User: The target is a pyridoxamine 5'-phosphate oxidase putative domain-containing protein from unclassified Oscillospiraceae.

Target sequence: MAFSISPEAAQAIRDKESVKIVATIGKEGIPHAAVKDSLKVLDDGTLAFYELLETSQTQKNLVYSIWFNKYVSVTVVTKDGRSYQLKGIPRRAVVAGRRFLKAYEEVQRTLGPDADLSAIWLIRPELEREGTYRVRREEEEALHPYELHVDRIAKEEYR

Starting binder sequence: MTEEEFLSSDWSPADERAMFVVIKLADAYGVPLELLKALLRQGYTPKQLKKLVRAARNDDDDDLNGEEEVDSYVQQLEMAAEDDQQ

The predicted pose of the binder on its target:
Amino acid sequence: MAFSISPEAAQAIRDKESVKIVATIGKEGIPHAAVKDSLKVLDDGTLAFYELLETSQTQKNLVYSIWFNKYVSVTVVTKDGRSYQLKGIPRRAVVAGRRFLKAYEEVQRTLGPDADLSAIWLIRPELEREGTYRVRREEEEALHPYELHVDRIAKEEYR
Amino acid sequence: MTEEEFLSSDWSPADERAMFVVIKLADAYGVPLELLKALLRQGYTPKQLKKLVRAARNDDDDDLNGEEEVDSYVQQLEMAAEDDQQ
């Protein structure tokens, strides 16, 4: 069965005020997280963002990830504090054709004639996780219905 | 190059550039990345891969609409990525 992004996560990604972060790991196993303001959801549910810098660490890690089929993670945080995590393997680096040309023109229109576009990275999300604390706290109560950690060691001062 | 060999070697900028050039060629010509990776294991260079991809594209070019300018663009990227730009 094909995975699809929840409507809530997709709306969070489309919200221009959301902070959108792509997290990647390359050859050295060191996590790299960077804000990618251009992150969007395409009509078929694919995640896309514009990588402007040929030498960025995000791009180096994505080259590794697409080559060796490694997961990357996307985090979206809305202004009102909702959070969604999406994970998938990069599927394409779009570097030519109509989609690339349109994005290239958009980048130059927005950032000026000296701006460049290195690639549009496409990631097929395969996993989604609710990250909003209040929602996660409700889930925690169902999965771990026992008393708070501090109560297990008999601390009463916090009552 | 297997992931094991890659992880155990001294990684160089030329290796990363070559991998990215191959990924770009796969996209520009609509060819499976795994095919190009297999040809590299046989010793093909990025320039040789471009020639082979062009030959395969000529047999089925209706699916490559809007990409006729790609040859020039990909060639420019390869030239910019070569080490002779010291």

Everything said here about structures and binding comes from computed predictions, not measurements.

Is changing the binder's glutamate 16 to leucine and lysine 24 to histidine likely to make it stickier toward the target?

Advisor: No, likely much less sticky. Both sit in helix 2. Leu16 touches the target's Val63 instead of Lys60. His24 hydrogen-bonds to the backbone of the target's Ala93 but gives up lysine's salt bridge with Glu54, and the binder shifts. Losing that charge pair may hurt, though the changes aren't separated. The starting design remains the baseline, the best so far.

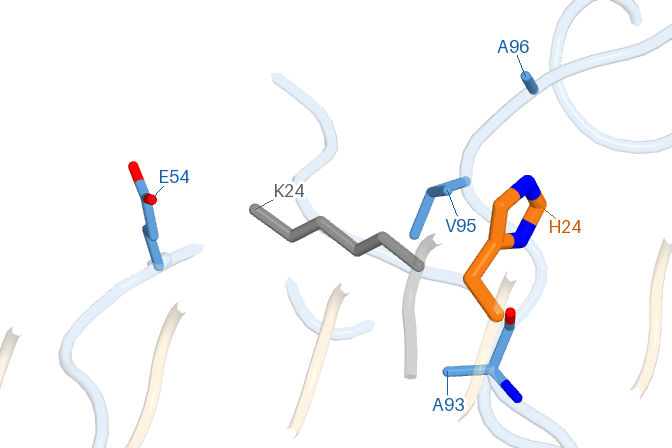
Lysine 24 to histidine, with the old side chain gray, the new one orange, and the target's Glu54, Ala93 and Val95 blue. Each close-up shows one of several predicted models, with close polar atoms joined by dashes; the text follows the consensus of the predictions, so the two can differ.

User: Leucine 33 to phenylalanine: good idea or bad idea for binding?

Advisor: Bad idea; predicted binding drops. In helix 3, Leu33 only grazes the target's Ile66 and Trp67. The larger ring rests against Trp67, and the binder's Met19 gains contacts too, so the contacts don't explain the drop.

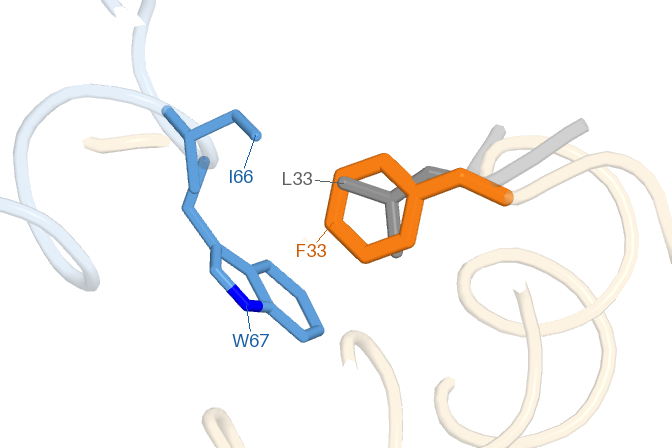
Leucine 33 to phenylalanine, beside the target's Ile66 and Trp67.

User: If we swap aspartate 10 to lysine, methionine 19 to proline and phenylalanine 20 to leucine, does the binder hold on any differently?

Advisor: Yes, its predicted hold weakens. In helix 2, Phe20 lies against the target's Glu54, Gln59, Val63 and Trp121, whereas leucine reaches only Gln59 and Val63. Pro19 keeps the target's Trp67 but loses Val63, and proline tends to strain helices. Lys10, in a loop, makes no lasting contact. Any of the three could contribute.

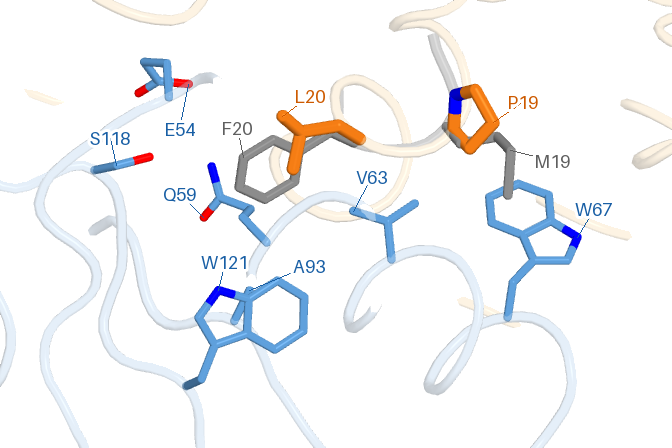
Phenylalanine 20 to leucine and methionine 19 to proline, with the target's Gln59, Val63, Trp67 and Trp121.

User: Is lysine 24 to phenylalanine likely to make the binder stickier?

Advisor: No, likely far less sticky. The ring meets the target's Ala93 and Val95 but cannot form a salt bridge with Glu54. The binder's Asp27 also loses its backbone hydrogen bond and packing with the target's Val95. Hydrophobic contact seems a poor substitute for the charge pair here.

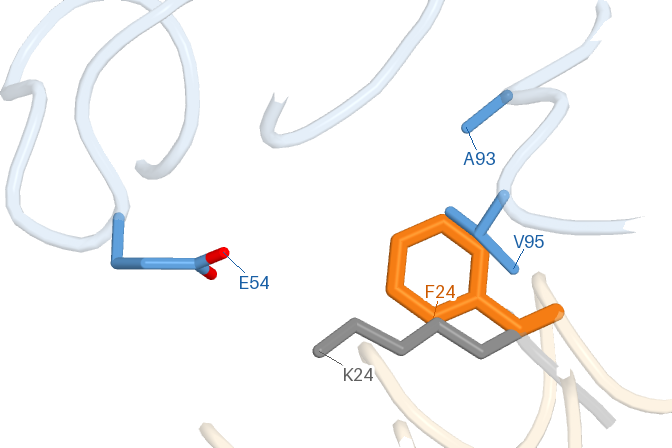
Lysine 24 to phenylalanine, near the target's Glu54, Ala93 and Val95.

User: Serine 9 to alanine, phenylalanine 20 to tyrosine and tyrosine 73 to phenylalanine: good idea or bad?

Advisor: Bad idea; modelled affinity falls. Tyr20 hydrogen-bonds to the target's Gln59 but leaves Glu54 and Trp121, and the salt bridge from the binder's Lys24 disappears. The hydroxyl may fit this spot poorly. Ala9 also loses the loop's backbone hydrogen bond to the target's Lys27, while position 73, in helix 5, has no stable contact either way.

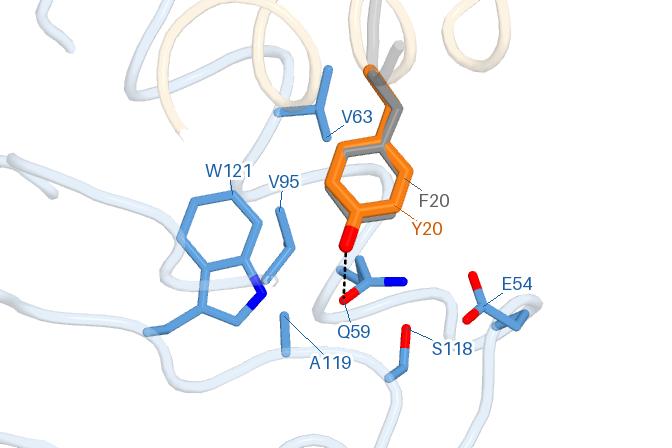
Phenylalanine 20 to tyrosine, among the target's Glu54, Gln59, Val63 and Trp121.

User: With phenylalanine 20 to valine, leucine 33 to tyrosine and leucine 40 to alanine, does the hold change?

Advisor: Yes, it is predicted to be much weaker. No reliable binding arrangement emerges, so the new contacts are unknown. Shrinking Phe20 and helix 3's Leu40 plausibly removes packing around the target's Val63 and Trp67, but Tyr33 could matter too.

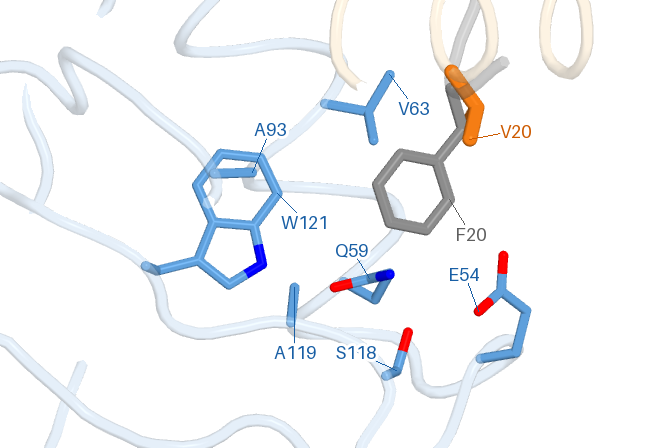
Phenylalanine 20 to valine, with the target's Gln59, Val63 and Trp121.

User: Are phenylalanine 20 to glutamate and lysine 37 to glutamate likely to make it stickier?

Advisor: No, likely much less sticky. Glu20 hydrogen-bonds to the target's Gln59, but loses Trp121 and puts a negative charge near Glu54, which probably repels it. In helix 3, Glu37 still touches the target's Trp67 but lacks lysine's amino group to hydrogen-bond with its backbone. Either could be costly.

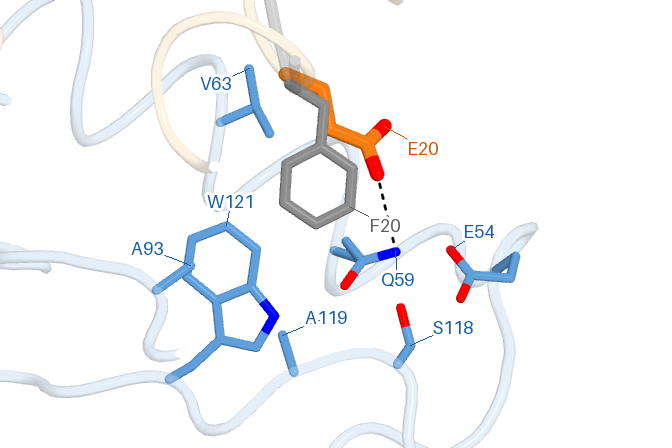
Phenylalanine 20 to glutamate, near the target's Glu54, Gln59 and Val63.

User: Aspartate 27 to phenylalanine: good idea or bad?

Advisor: Bad idea; computed binding weakens. From helix 2, the binder's Asp27 forms a salt bridge with the target's Arg92, lies along Ala93, Val94 and Val95, and hydrogen-bonds to Val95's backbone. The ring touches Ile66, Arg92 and Ala93 but makes neither polar bond, and the binder shifts. This stretch apparently prefers a small acidic partner.

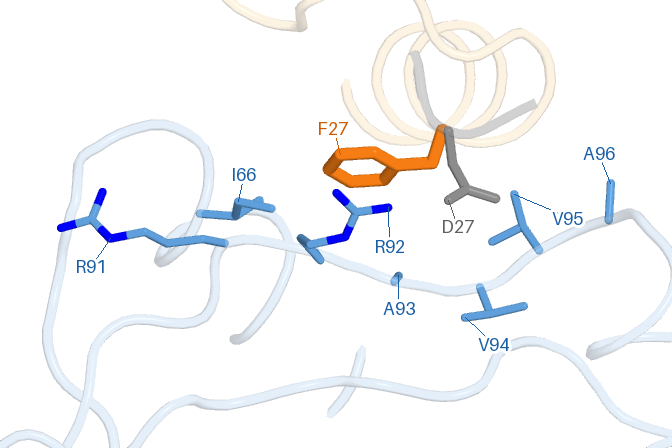
Aspartate 27 to phenylalanine, beside the target's Ile66, Arg92, Ala93 and Val95.

User: If we swap leucine 7 to tryptophan and lysine 37 to phenylalanine, does it hold on differently?

Advisor: Yes, it is expected to lose much of its hold. In helix 1, Leu7 touches the target's Lys27 and Tyr64, but tryptophan finds no steady partner. Phe37 sits against the target's Ile66 and Trp67 without lysine's backbone hydrogen bond. The binder moves, and new contacts from its Trp11 apparently don't compensate.

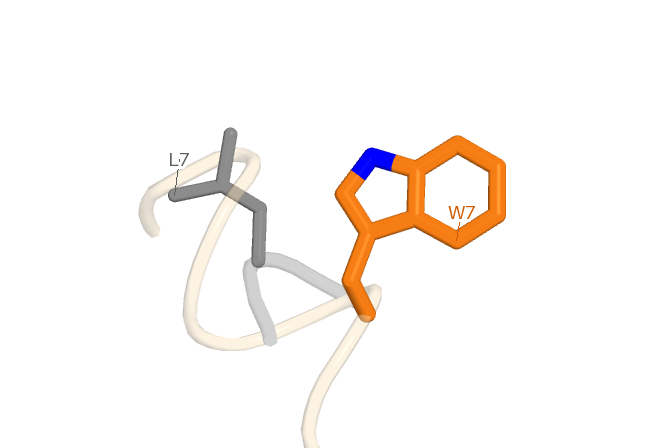
Leucine 7 to tryptophan, with the old binder overlaid on the new pose and no target residue near enough to draw.

User: Are tryptophan 11 to histidine and glutamate 16 to methionine likely to make it stickier?

Advisor: Yes, likely stickier. Met16 trades contact with the target's Lys60 for Val63 and Tyr64, a hydrophobic surface that plausibly suits its flexible, nonpolar chain. In the loop, His11 only brushes the target's Lys27, where tryptophan packs against it, and the binder's Phe6 and Ser9 lose backbone hydrogen bonds to that lysine. Neither change can claim the gain alone, and both enter the baseline.

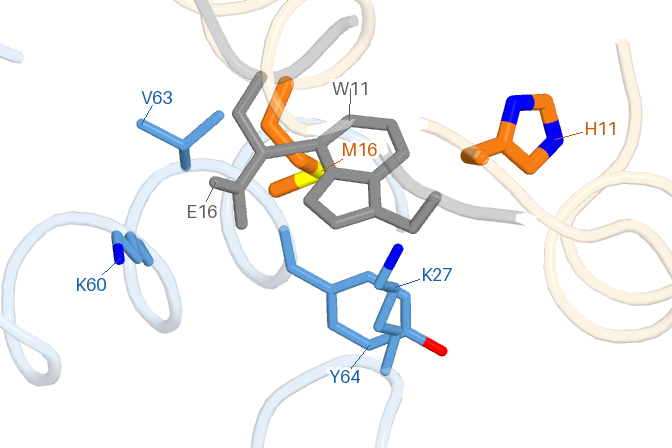
Glutamate 16 to methionine and tryptophan 11 to histidine, with the target's Lys27, Lys60, Val63 and Tyr64.

User: Leucine 40 to tyrosine: good idea or bad?

Advisor: Good idea; predicted affinity rises. Both side chains touch the target's Trp67, but tyrosine offers a broad aromatic face, which may suit it better. The binder also resettles: its Phe6 reaches Trp67, its Leu7 and His11 reach the target's Phe68, and its Glu3 leaves Tyr64 and Phe68. Tyr40 joins the baseline.

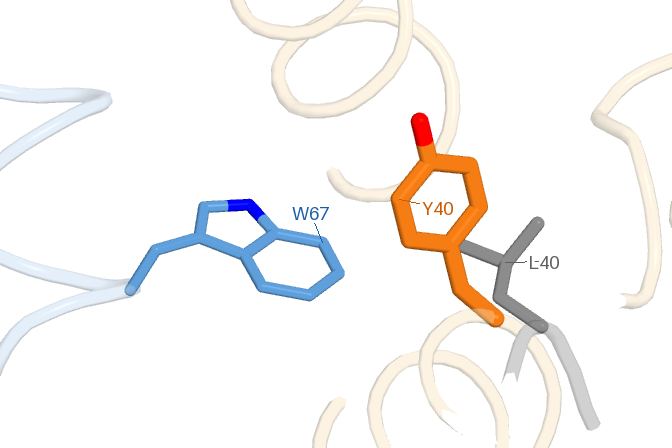
Leucine 40 to tyrosine, next to the target's Trp67.

User: With lysine 37 to histidine and glycine 66 to methionine, does the hold change?

Advisor: Yes, the modelled hold weakens sharply. The baseline's Lys37 hydrogen-bonds to the backbone of the target's Ile66, while the shorter histidine bonds to Trp67 instead. In helix 5, the binder's Met66 makes no lasting contact, where glycine skims the target's Ala96. The binder shifts, and its Phe6, Leu7 and His11 lose their new aromatic partners. Either change could be responsible.

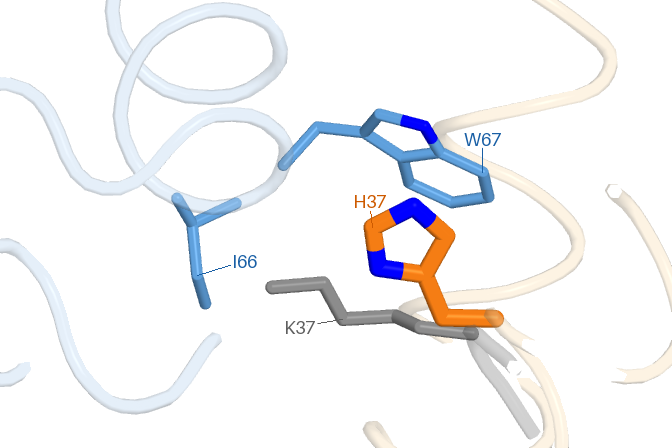
Lysine 37 to histidine, beside the target's Ile66 and Trp67.

User: Is lysine 24 to arginine likely to make it stickier?

Advisor: No, likely less sticky. Arginine keeps both the salt bridge with the target's Glu54 and the contact with Val95, so local contacts don't explain the loss. The binder shifts, though, taking its Phe6 off the target's Trp67 and its Leu7 off Phe68. Shape may matter here as well as charge.

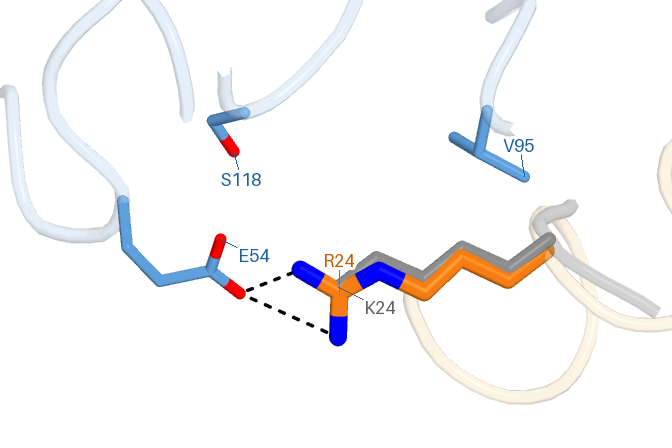
Lysine 24 to arginine, near the target's Glu54, Val95 and Ser118.

User: Glycine 30 to aspartate, leucine 33 to phenylalanine and aspartate 71 to glutamate: good idea or bad?

Advisor: Bad idea; expected binding drops. Position 30, in a loop, and position 71, in helix 5, have no stable target contact before or after. Phe33 adds the target's Trp67 to leucine's contact with Ile66, but the binder's Phe6 and Leu7 lose Trp67 and Phe68. The drop echoes that of Phe33 alone, though the other changes may contribute.

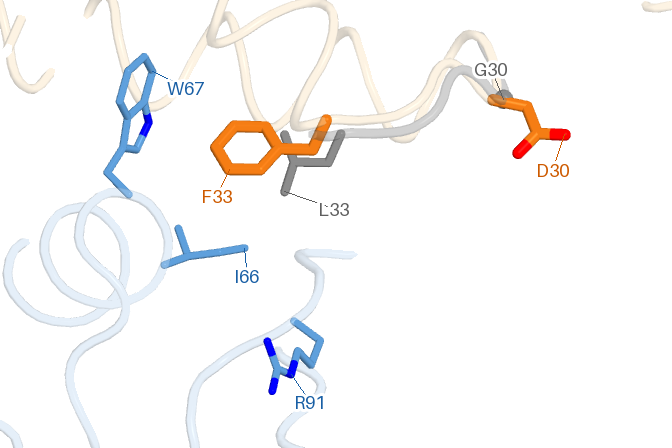
Leucine 33 to phenylalanine and glycine 30 to aspartate, with the target's Ile66, Trp67 and Arg91.

User: If we swap glutamate 3 to asparagine, isoleucine 23 to leucine and lysine 37 to tyrosine, does it hold on differently?

Advisor: Yes, the predicted hold is far weaker, and the binder's placement is too uncertain to read contacts from. In the baseline, Glu3 hardly reaches the target, while helix 2's Ile23 nestles among the target's Val63, Ile66, Trp67 and Ala93. Reshaping that side chain, or losing Lys37's backbone hydrogen bond, could be the cause.

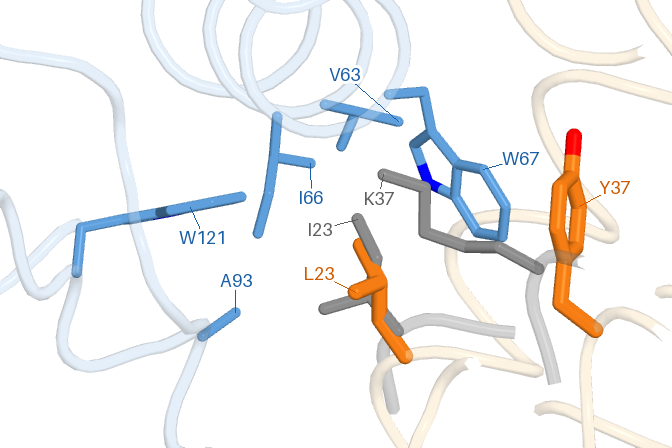
Isoleucine 23 to leucine and lysine 37 to tyrosine, with the target's Val63, Ile66 and Trp67.

User: Are leucine 7 to glutamate, serine 8 to asparagine and isoleucine 23 to valine likely to make it stickier?

Advisor: Yes, likely stickier. Glu7 keeps the contact with the target's Phe68 and adds a salt bridge with Lys70. Asn8, like serine, has no steady partner. The smaller Val23 retains only the target's Ile66, yet the binder's Lys37 gains a hydrogen bond to Trp67's backbone. The new charge pair may help, but no variant isolates it. All three changes enter the baseline.

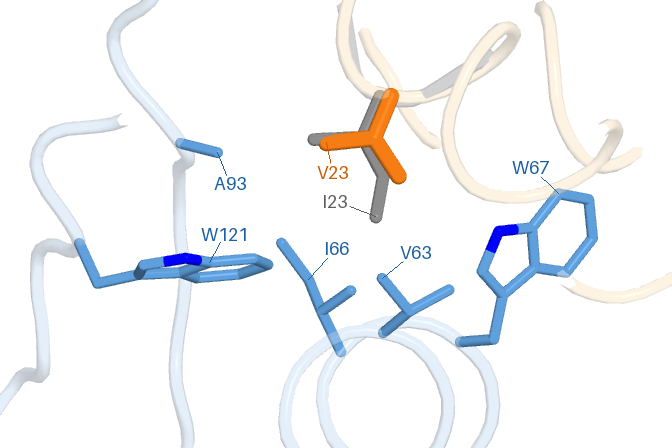
Isoleucine 23 to valine, among the target's Val63, Ile66, Trp67 and Ala93.

User: Aspartate 10 to isoleucine, phenylalanine 20 to tyrosine and leucine 33 to phenylalanine: good idea or bad?

Advisor: Bad idea; computed affinity falls. Ile10 cannot keep the salt bridge that the baseline's Asp10 makes with the target's Lys27. Tyr20 again hydrogen-bonds to the target's Gln59 while losing Glu54 and Trp121. Phe33 adds contact with the target's Trp67, but the binder's Val23 and Lys37 let go of Ile66. The blame can't be divided.

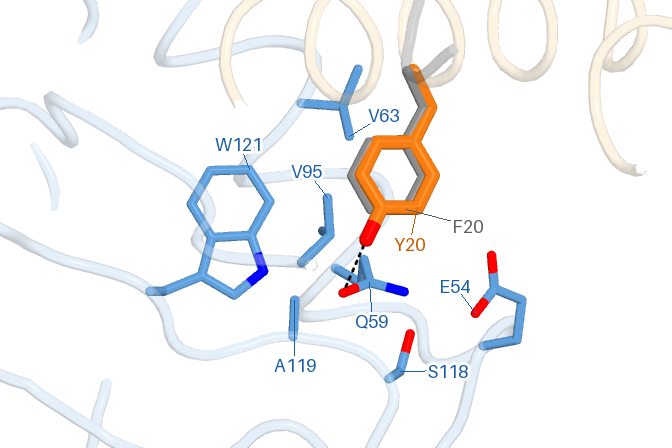
Phenylalanine 20 to tyrosine, with the target's Glu54, Gln59, Val63 and Trp121.

User: Which design comes out best, and what does this target want from a binder?

Advisor: The best carries leucine 7 to glutamate, serine 8 to asparagine, tryptophan 11 to histidine, glutamate 16 to methionine, isoleucine 23 to valine and leucine 40 to tyrosine. It is predicted to bind far better than the start, with a confidently modelled interface.

Final binder sequence: MTEEEFENSDHSPADMRAMFVVVKLADAYGVPLELLKALYRQGYTPKQLKKLVRAARNDDDDDLNGEEEVDSYVQQLEMAAEDDQQ

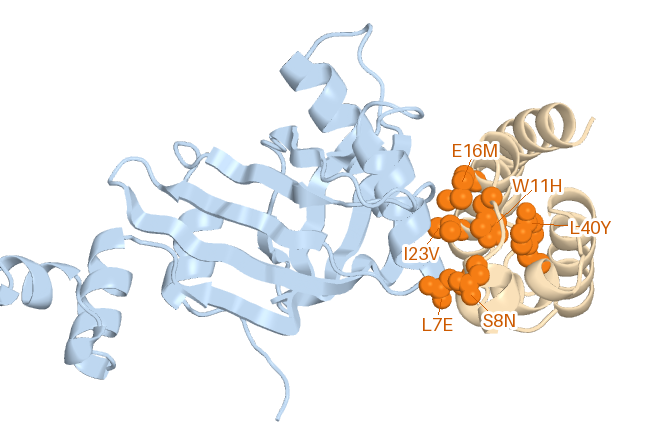
The final complex, with the target pale blue, the binder pale orange and the changed side chains as orange spheres.

The predictions favor hydrophobic cover for the target's helix from Val63 to Phe68. The binder's Phe6, Met19, Val22 and Tyr40 surround Trp67, its Met16 lies on Val63 and Tyr64, and its Val23 and Leu33 meet Ile66. They also favor Phe20, which reaches the target's Trp121, and Lys37, which hydrogen-bonds to the backbone of Ile66 and Trp67. Every variant replacing either fares worse, though always with other changes present.

Around that patch, the predictions favor matched charges: the binder's Lys24 with the target's Glu54, Asp27 with Arg92, Glu7 with Lys70, and Asp10 with Lys27. Single changes support the first two most directly. The predictions disfavor rings at binder positions 24, 27 and 33, arginine at 24, and probably an acid at 20, next to the target's Glu54.